# Fitting a nanobody to SpoVG, side chain by side chain

How does a binder grip a surface where long, charged side chains lie among small greasy patches? Charges need partners to repay the cost of leaving water, while nonpolar groups need a close fit. That is the problem posed by the strands, loops and helix at this site on SpoVG, a putative bacterial septation protein.

Target sequence: MQIRVKIHKVYENKGAMKAVASVTVDEAFVIHGVKLIETANGRFAAMPREVRKDKDGNEVHRDVCHPVSSSARKELEDALFEAFDEAVAQKAE

Starting nanobody: QVQLVESGGGLVQAGGSLRLSCAASGFDFGNSWMYWYRQAPGKEREWVAAIYPGVGYTEYADSVKGRFTISRDNAKNTVYLQMNSLKPEDTAVYYCYVDYYGPYWGQGTQVTVSA

The predicted pose of the binder on its target:
């Protein structure tokens, strides 16, 4: 799986949210609004989420998309983390 | 078949504490966001808290920040809501929720906070 990441914003004082990015998969699909979240225990790629109504009219959250295997999630996250680390290093110049 | 079973509700005085549990089964709990919602009489069901499967990441509605703590135990397939400094306006039925190829709710557990 080919993953390309574009970091749109790097945050310094927005709590656990460190970046917002677009992720291109296999040069074929782009996922906008992927966020890098980091806590003391590690970091992950948060998928874009939407609020929608369930069949009973309750407003609920759901991921718009998600990796369907642990290897796909790792590939996406590794690419996101690498792009973020590079963006941070360039700002530190 | 996704199942969510809440427990731990009850009657408590304002300023008190309760800990809710949600026992989960029938889905990939260890890789799913888990949520708490609540519904007061005559009101729409509202989001309370969310927890990501890893790294200790949590989110809270503004009305409960600093008072409520969501947590999970992946070994027990259980999510918790520690509710401190309870107020009468926290009175509601509390629901555990997951989206796992569609929305699933528990039956709810009643929390009643008296003045």

All structures and binding outcomes here are in silico predictions, with nothing measured. A script chooses the replacements, and each design is compared with its parent, the best design so far. Numbering runs sequentially along each chain, without an antibody scheme.

## Design 1: Asn31Ile

What happens when Asn31, a residue in the binder's CDR1 loop with no steady target contact, becomes isoleucine? The design underperforms in silico. It has no reliable pose, so contacts cannot explain the loss.

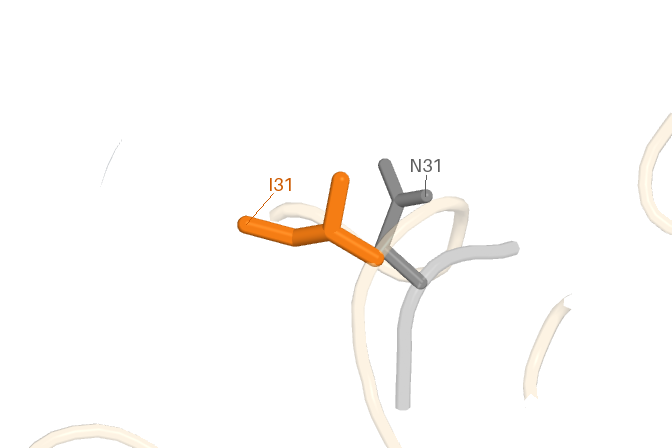
Asn31Ile, with no target residue near enough to draw; close-ups show old side chains in gray, new ones in orange and target residues in blue. Only one of the repeated predictions is pictured each time, with dashes for its possible hydrogen bonds; only those that persist from model to model count as bonds in the text.

## Design 2: Tyr52Gly + Tyr57Glu

In CDR2, Tyr52 rests on the target's Phe44, and Tyr57 covers its Ala16, Ile37, Thr39 and Phe44. How do glycine and glutamate compare? The modelled interaction gets much weaker, with no dependable pose. Removing both rings and bringing a charge to a largely nonpolar patch probably costs packing.

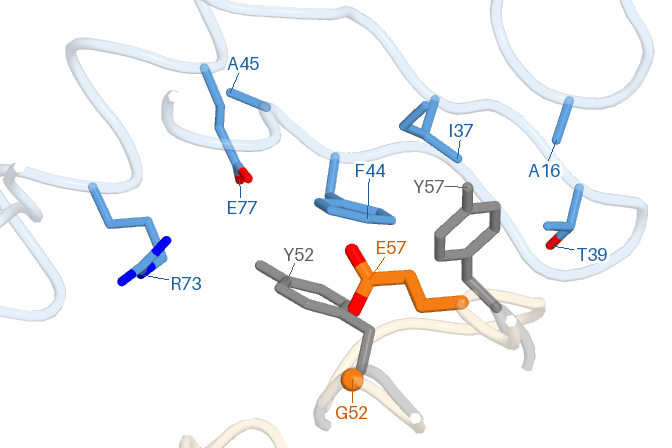
Tyr52Gly + Tyr57Glu laid onto the parent's pose, near target Ala16, Ile37, Thr39 and Phe44.

## Design 3: Tyr97Ile + Asp99Glu

CDR3's Tyr97 touches target Val60 and hydrogen-bonds to the backbone of target His61, while Asp99 lies against target Arg62. What do isoleucine and a longer acid do here? They underperform in silico. The pose is uncertain, and neither replacement can be singled out.

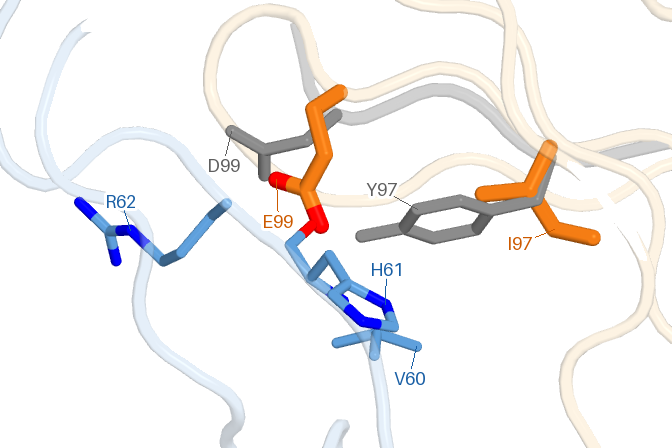
Tyr97Ile + Asp99Glu laid onto the parent's pose, with target Val60, His61 and Arg62.

## Design 4: Asp28Pro

Asp28 in CDR1 makes no lasting contact with SpoVG. What does a proline there do? The modelled interaction weakens sharply, and no convincing pose emerges. Proline restricts the backbone, but the contacts offer no explanation.

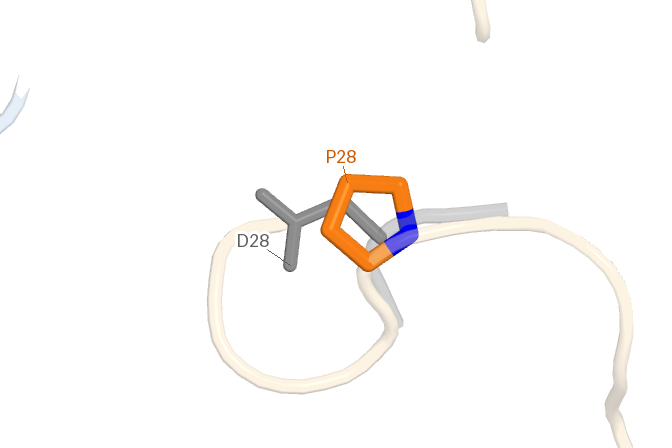
Asp28Pro, with no target residue close enough to draw.

## Design 5: Tyr35Phe

The binder's Tyr35 hydrogen-bonds to target Arg49 and leans on target His61. What follows if it keeps its ring and drops its hydroxyl? This design underperforms badly in silico and lacks a trustworthy pose. The hydroxyl seems to matter, perhaps because it suits these polar neighbours.

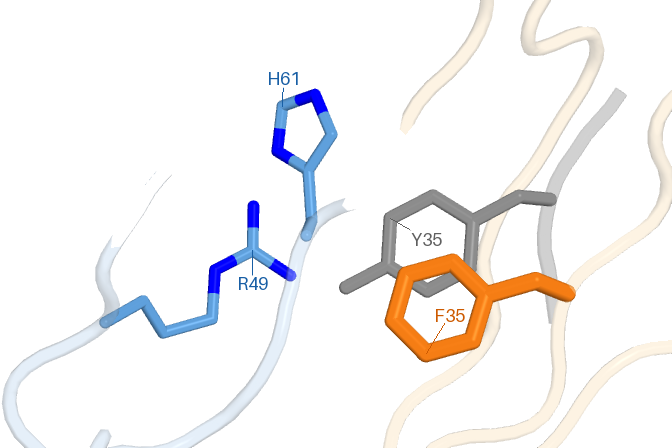
Tyr35Phe beside target Arg49 and His61.

## Design 6: Tyr52Trp + Pro53Gly

Still in the starting nanobody, Tyr52 meets target Phe44, and Pro53 has no steady contact. How does CDR2 fare with a bigger ring and a looser backbone? The modelled interaction gets stronger, and this becomes the parent.

Trp52 spans target Phe44 and Arg73, and the binder's Asn31 now reaches Arg73 too. Binder Glu44 gains a salt bridge to target Lys53, while Val55 and Trp105 each lose a hydrogen bond. A broad indole plausibly suits both an aromatic and an arginine neighbour, though Gly53, which makes no steady contact, may also contribute.

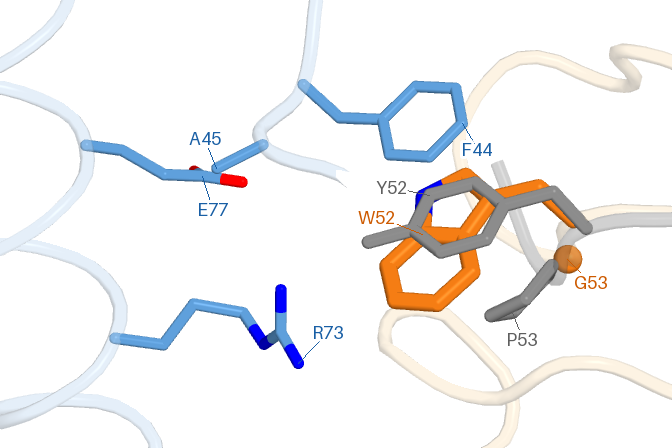
Tyr52Trp + Pro53Gly, with target Phe44, Ala45, Arg73 and Glu77.

## Design 7: Gly30Arg + Val55Ile

Gly30 in CDR1 has no regular partner, whereas Val55 in CDR2 sits against the target's Asn41, Gly42 and Phe44. What comes of enlarging both? The pair outperforms the parent in silico and is carried forward.

Ile55 keeps those contacts and adds target Arg43, while Arg30 finds no steady partner. The extra carbon may fill the space better, but its effect is not isolated.

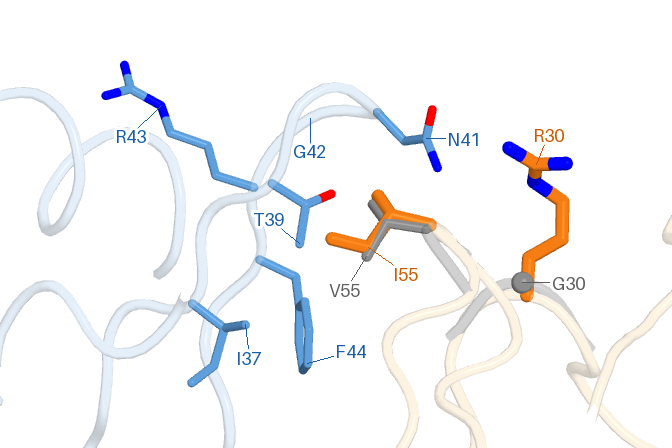
Gly30Arg + Val55Ile, with target Asn41, Gly42, Arg43 and Phe44.

## Design 8: Asn31Arg + Trp33Asp

In CDR1, Asn31 touches target Arg73, and Trp33 lies against target Phe44 and Arg49. How do charges fare in their place? The modelled interaction becomes far weaker, with no settled pose. Arg31 may repel Arg73, and a short aspartate is unlikely to replace the indole's packing.

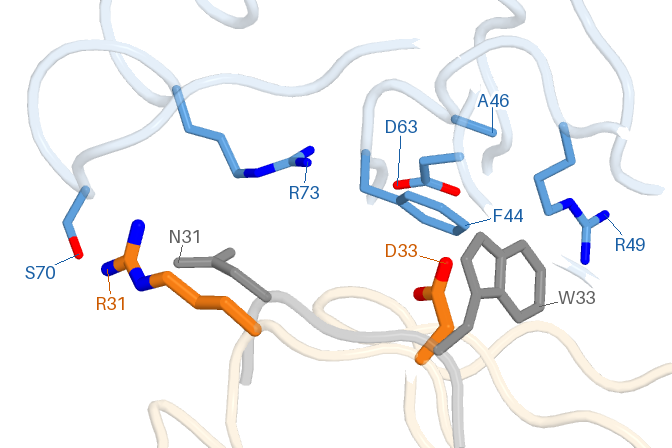
Asn31Arg + Trp33Asp laid onto the parent's pose, near target Phe44, Arg49 and Arg73.

## Design 9: Asn31Ile + Ser32Asn

With Asn31 against target Arg73 and Ser32 lacking a steady contact, what does this CDR1 pair do? It underperforms in silico. Ile31 reaches target Ser70 as well as Arg73, and Asn32 stays unengaged, so the contacts give no clear reason for the decline.

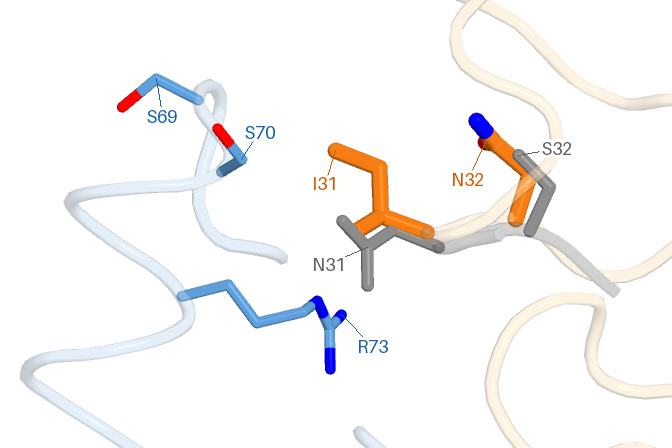
Asn31Ile + Ser32Asn near target Ser69, Ser70 and Arg73.

## Design 10: Tyr35Val

In this parent, the binder's Tyr35 rests on target His61. How does a small branched side chain compare? The modelled interaction is much weaker.

Val35 loses touch with the target, and binder Tyr37 and Tyr97 both lose hydrogen bonds to His61. Valine is probably too short to support this part of the interface.

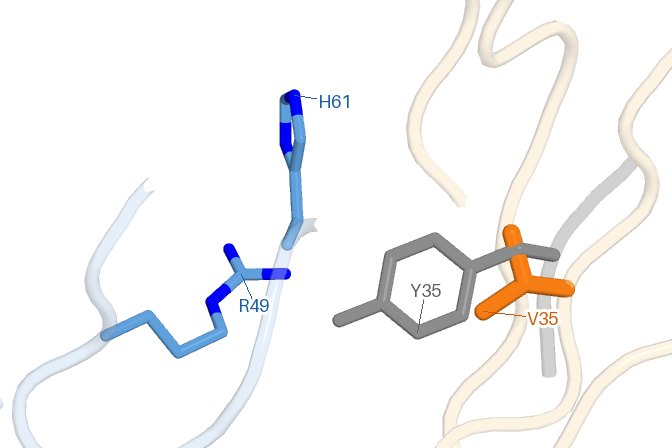
Tyr35Val beside target Arg49 and His61.

## Design 11: Asp28Pro + Asn31Ile + Tyr100Leu

Of these binder residues, only Asn31 has a steady contact, with target Arg73. What happens when CDR1 and CDR3 change together? The combination outperforms in silico and becomes the parent.

Ile31 now lies along target Val68, Ser69, Ser70 and Arg73. Pro28 grazes target Val68 and Ser70, and Leu100 brushes target His66, Pro67 and Val68. These nonpolar side chains may jointly enclose the loop around Val68. Both Pro28 and Ile31 fared poorly alone in the starting nanobody, so their value appears to depend on their surroundings.

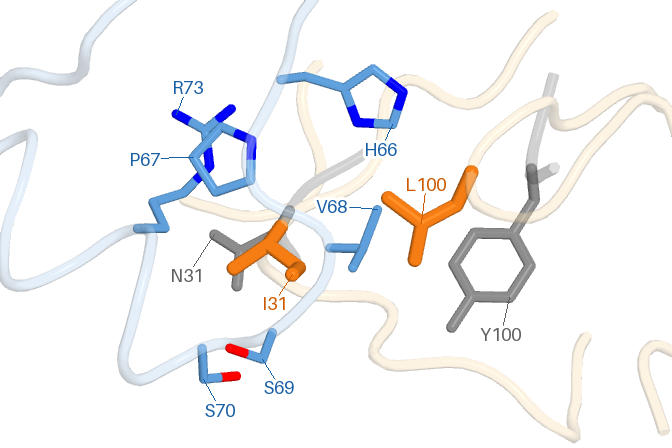
Asn31Ile and Tyr100Leu, with the target stretch from His66 to Ser70, and Arg73.

## Design 12: Asp99Phe + Leu100Val + Tyr101Glu

Asp99 sits against target Arg62, while Leu100 and Tyr101 lightly touch the Val68 loop. How does this rewrite of CDR3 fare? The modelled interaction gets weaker.

Phe99 still meets Arg62, and Val100 makes a backbone hydrogen bond to target His66. Glu101 has no steady contact, however, and binder Ile31 loses target Val68 and Ser70. Thinner packing around that loop may be responsible.

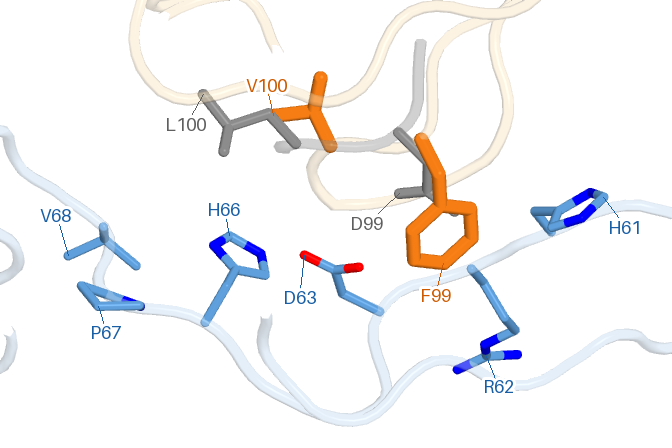
Asp99Phe and Leu100Val, with target Arg62, His66, Pro67 and Val68.

## Design 13: Ile31Leu + Trp33Gln + Ile55His

Ile31 lines the target's Val68 loop, Trp33 meets its Phe44 and Arg49, and Ile55 covers its Asn41 to Phe44. What if all three change? The design heavily underperforms in silico and has no reliable pose. Several packing sites are disturbed at once, so the cause cannot be narrowed down.

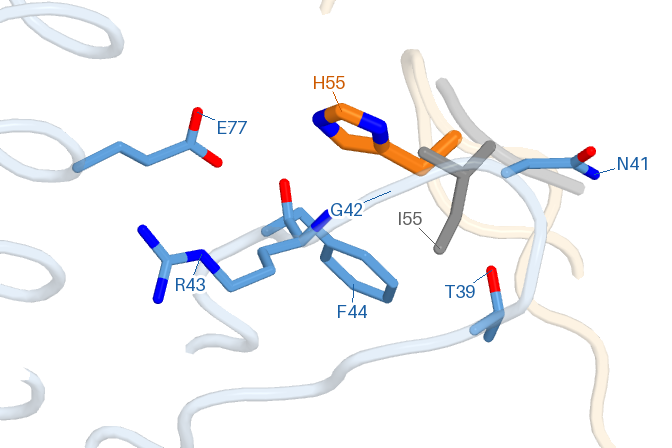
Ile55His, with target Thr39, Asn41, Gly42, Arg43 and Phe44.

## Design 14: Pro28Arg + Ile55His

Pro28 only skims target Val68 and Ser70, and Ile55 fits against target Asn41 through Phe44. What do polar side chains bring? The modelled interaction weakens greatly.

Arg28 hydrogen-bonds to Ser70, and His55 to the backbone of target Arg43. Yet His55 gives up Asn41 and Gly42, and binder Ile31 slips off target Val68, Ser69 and Ser70. The new bonds apparently do not repay the lost packing.

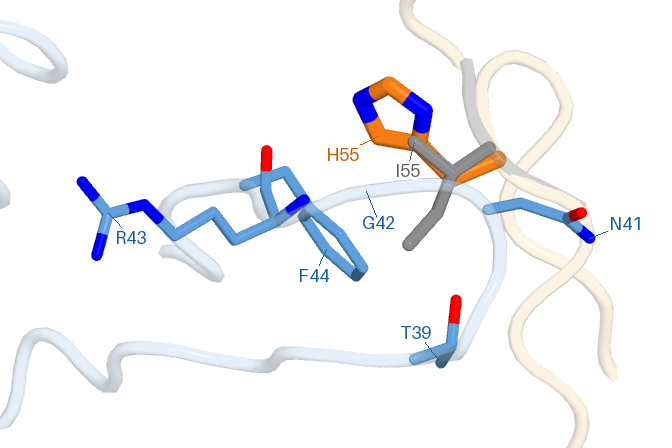
Ile55His beside target Asn41, Gly42, Arg43 and Phe44.

## Design 15: Ile31Tyr + Trp52Tyr + Leu100Tyr

Ile31 and Leu100 border the target's Val68 loop, and Trp52 bridges its Phe44 and Arg73. How does tyrosine do at all three positions? It underperforms in silico by a wide margin.

Tyr31 keeps only target Ser70 and Arg73, Tyr52 retains Phe44 but trades packing on Arg73 for a hydrogen bond, and Tyr100 has no steady contact. Again, lost nonpolar contact is a plausible cause.

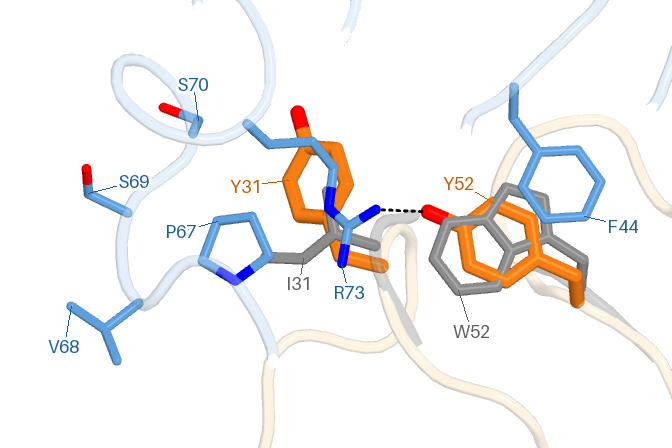
Ile31Tyr and Trp52Tyr, with target Phe44, Val68, Ser70 and Arg73.

## Design 16: Tyr97Asn

Tyr97 in CDR3 hydrogen-bonds to the backbone of target His61. What does a much smaller amide do? The modelled interaction gets stronger, making this the parent.

Asn97 itself has no steady contact. Binder Asp99 gains a salt bridge with target Arg62 and framework Trp47 settles on target Glu59, although binder Tyr37 loses some contacts and binder Glu44 its salt bridge. The smaller residue may let its neighbours seat differently. Ile97, tried only alongside Glu99, brought no gain, so shrinking alone may not suffice.

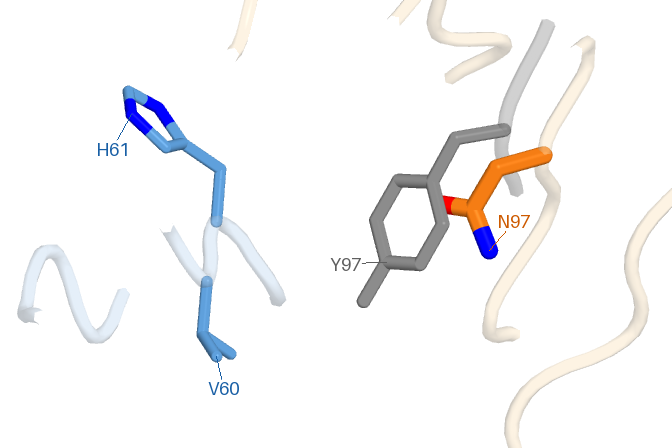
Tyr97Asn near target Val60 and His61.

## Design 17: Ile31Tyr + Asn97Tyr

Ile31 runs along target Val68, Ser69, Ser70 and Arg73, while Asn97 has no steady partner. What do tyrosines do here? The result strongly underperforms in silico.

Tyr97 regains its bond to the backbone of target His61, but framework Arg45 and Trp47 lose backbone bonds to target Glu59. Tyr31 again misses Val68 and Ser69. Reversing the previous gain likely explains part of the drop, and a poorly fitting ring at position 31 may explain the rest.

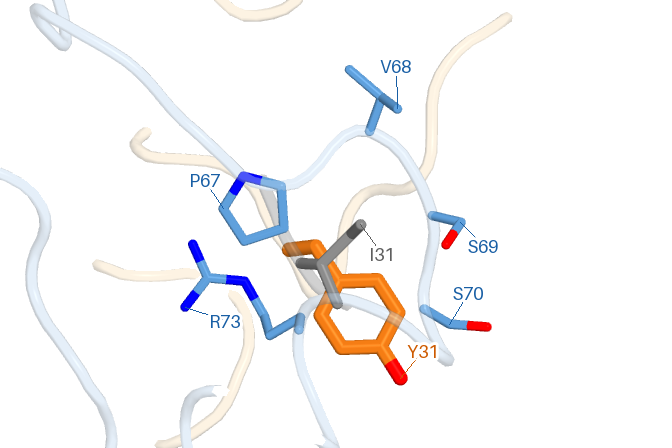
Ile31Tyr, with target Val68, Ser69, Ser70 and Arg73.

## Design 18: Glu59Thr

The binder's own Glu59, in CDR2, forms a salt bridge with target Arg49. How does threonine compare? The modelled interaction gets weaker. Short and neutral, Thr59 makes no steady contact, which suggests that the charge pair is useful.

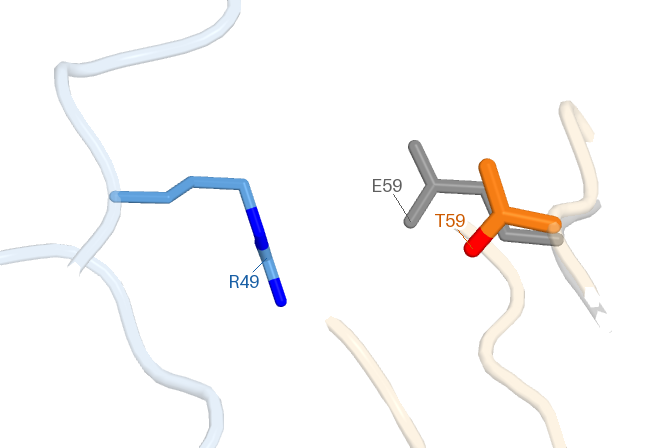
Binder Glu59Thr beside target Arg49.

## Design 19: Tyr35Phe + Asp99Ser + Leu100Trp

Tyr35 rests on target His61, Asp99 pairs with target Arg62, and Leu100 touches target Val68. What is the effect of replacing them together? The design underperforms in silico.

Phe35 keeps His61, Ser99 hydrogen-bonds to the His61 backbone, and Trp100 covers target His66 and Val68. But the Arg62 salt bridge is gone, and binder Ile31 loses target Val68 and Ser70. Either loss, or the missing hydroxyl at position 35, could matter.

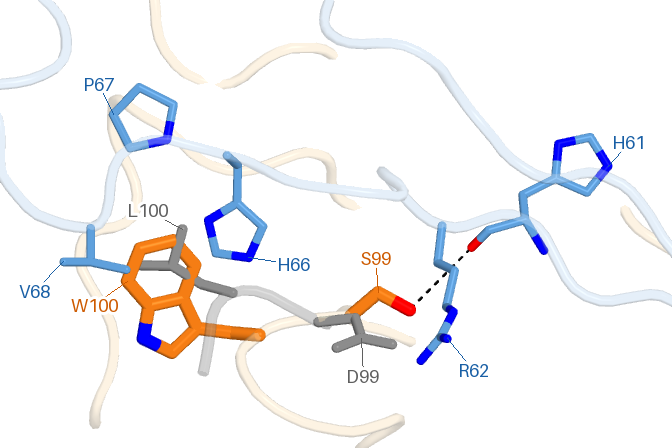
Asp99Ser and Leu100Trp, with target His61, Arg62, His66 and Val68.

## What SpoVG wants from a binder

Design 16 is the best overall, with a confidently modelled interface, and it far outperforms the starting nanobody in silico. It carries Asp28Pro + Gly30Arg + Asn31Ile + Tyr52Trp + Pro53Gly + Val55Ile + Tyr97Asn + Tyr100Leu.

Its sequence: QVQLVESGGGLVQAGGSLRLSCAASGFPFRISWMYWYRQAPGKEREWVAAIWGGIGYTEYADSVKGRFTISRDNAKNTVYLQMNSLKPEDTAVYYCNVDLYGPYWGQGTQVTVSA

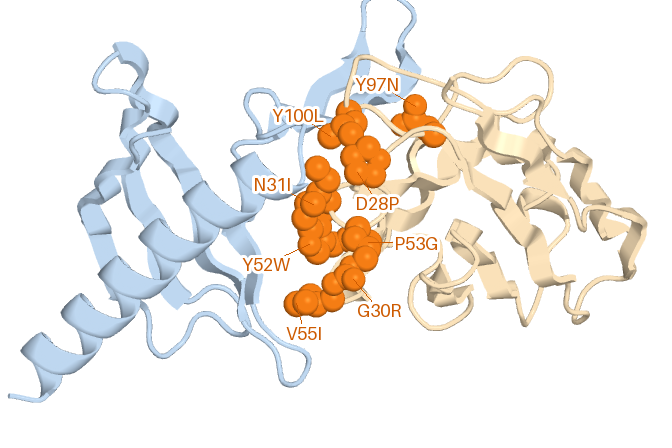
The final complex, with the target in pale blue, the binder in pale orange and side chains that differ from the start as orange spheres.

The predictions favor aromatic and aliphatic cover for target Phe44, supplied by the binder's Trp33, Trp52, Ile55 and Tyr57. Around target Val68 they favor a compact nonpolar group, Ile31 with Pro28 and Leu100, whose benefit appears only in combination.

Along the target's Asn58 to His61, they favor tyrosine at binder position 35 and a small asparagine at 97, with framework Tyr37, Arg45 and Trp47 supplying packing and hydrogen bonds. Acids suit the target's arginines, with binder Glu59 facing Arg49 and Asp99 facing Arg62.

The modelled results argue against stripping the rings around Phe44, losing the hydroxyl at 35 or neutralizing those acids. Designs with tyrosine at 31 or histidine at 55 also fare poorly, and their new contacts do not appear to make up for the close packing they give away.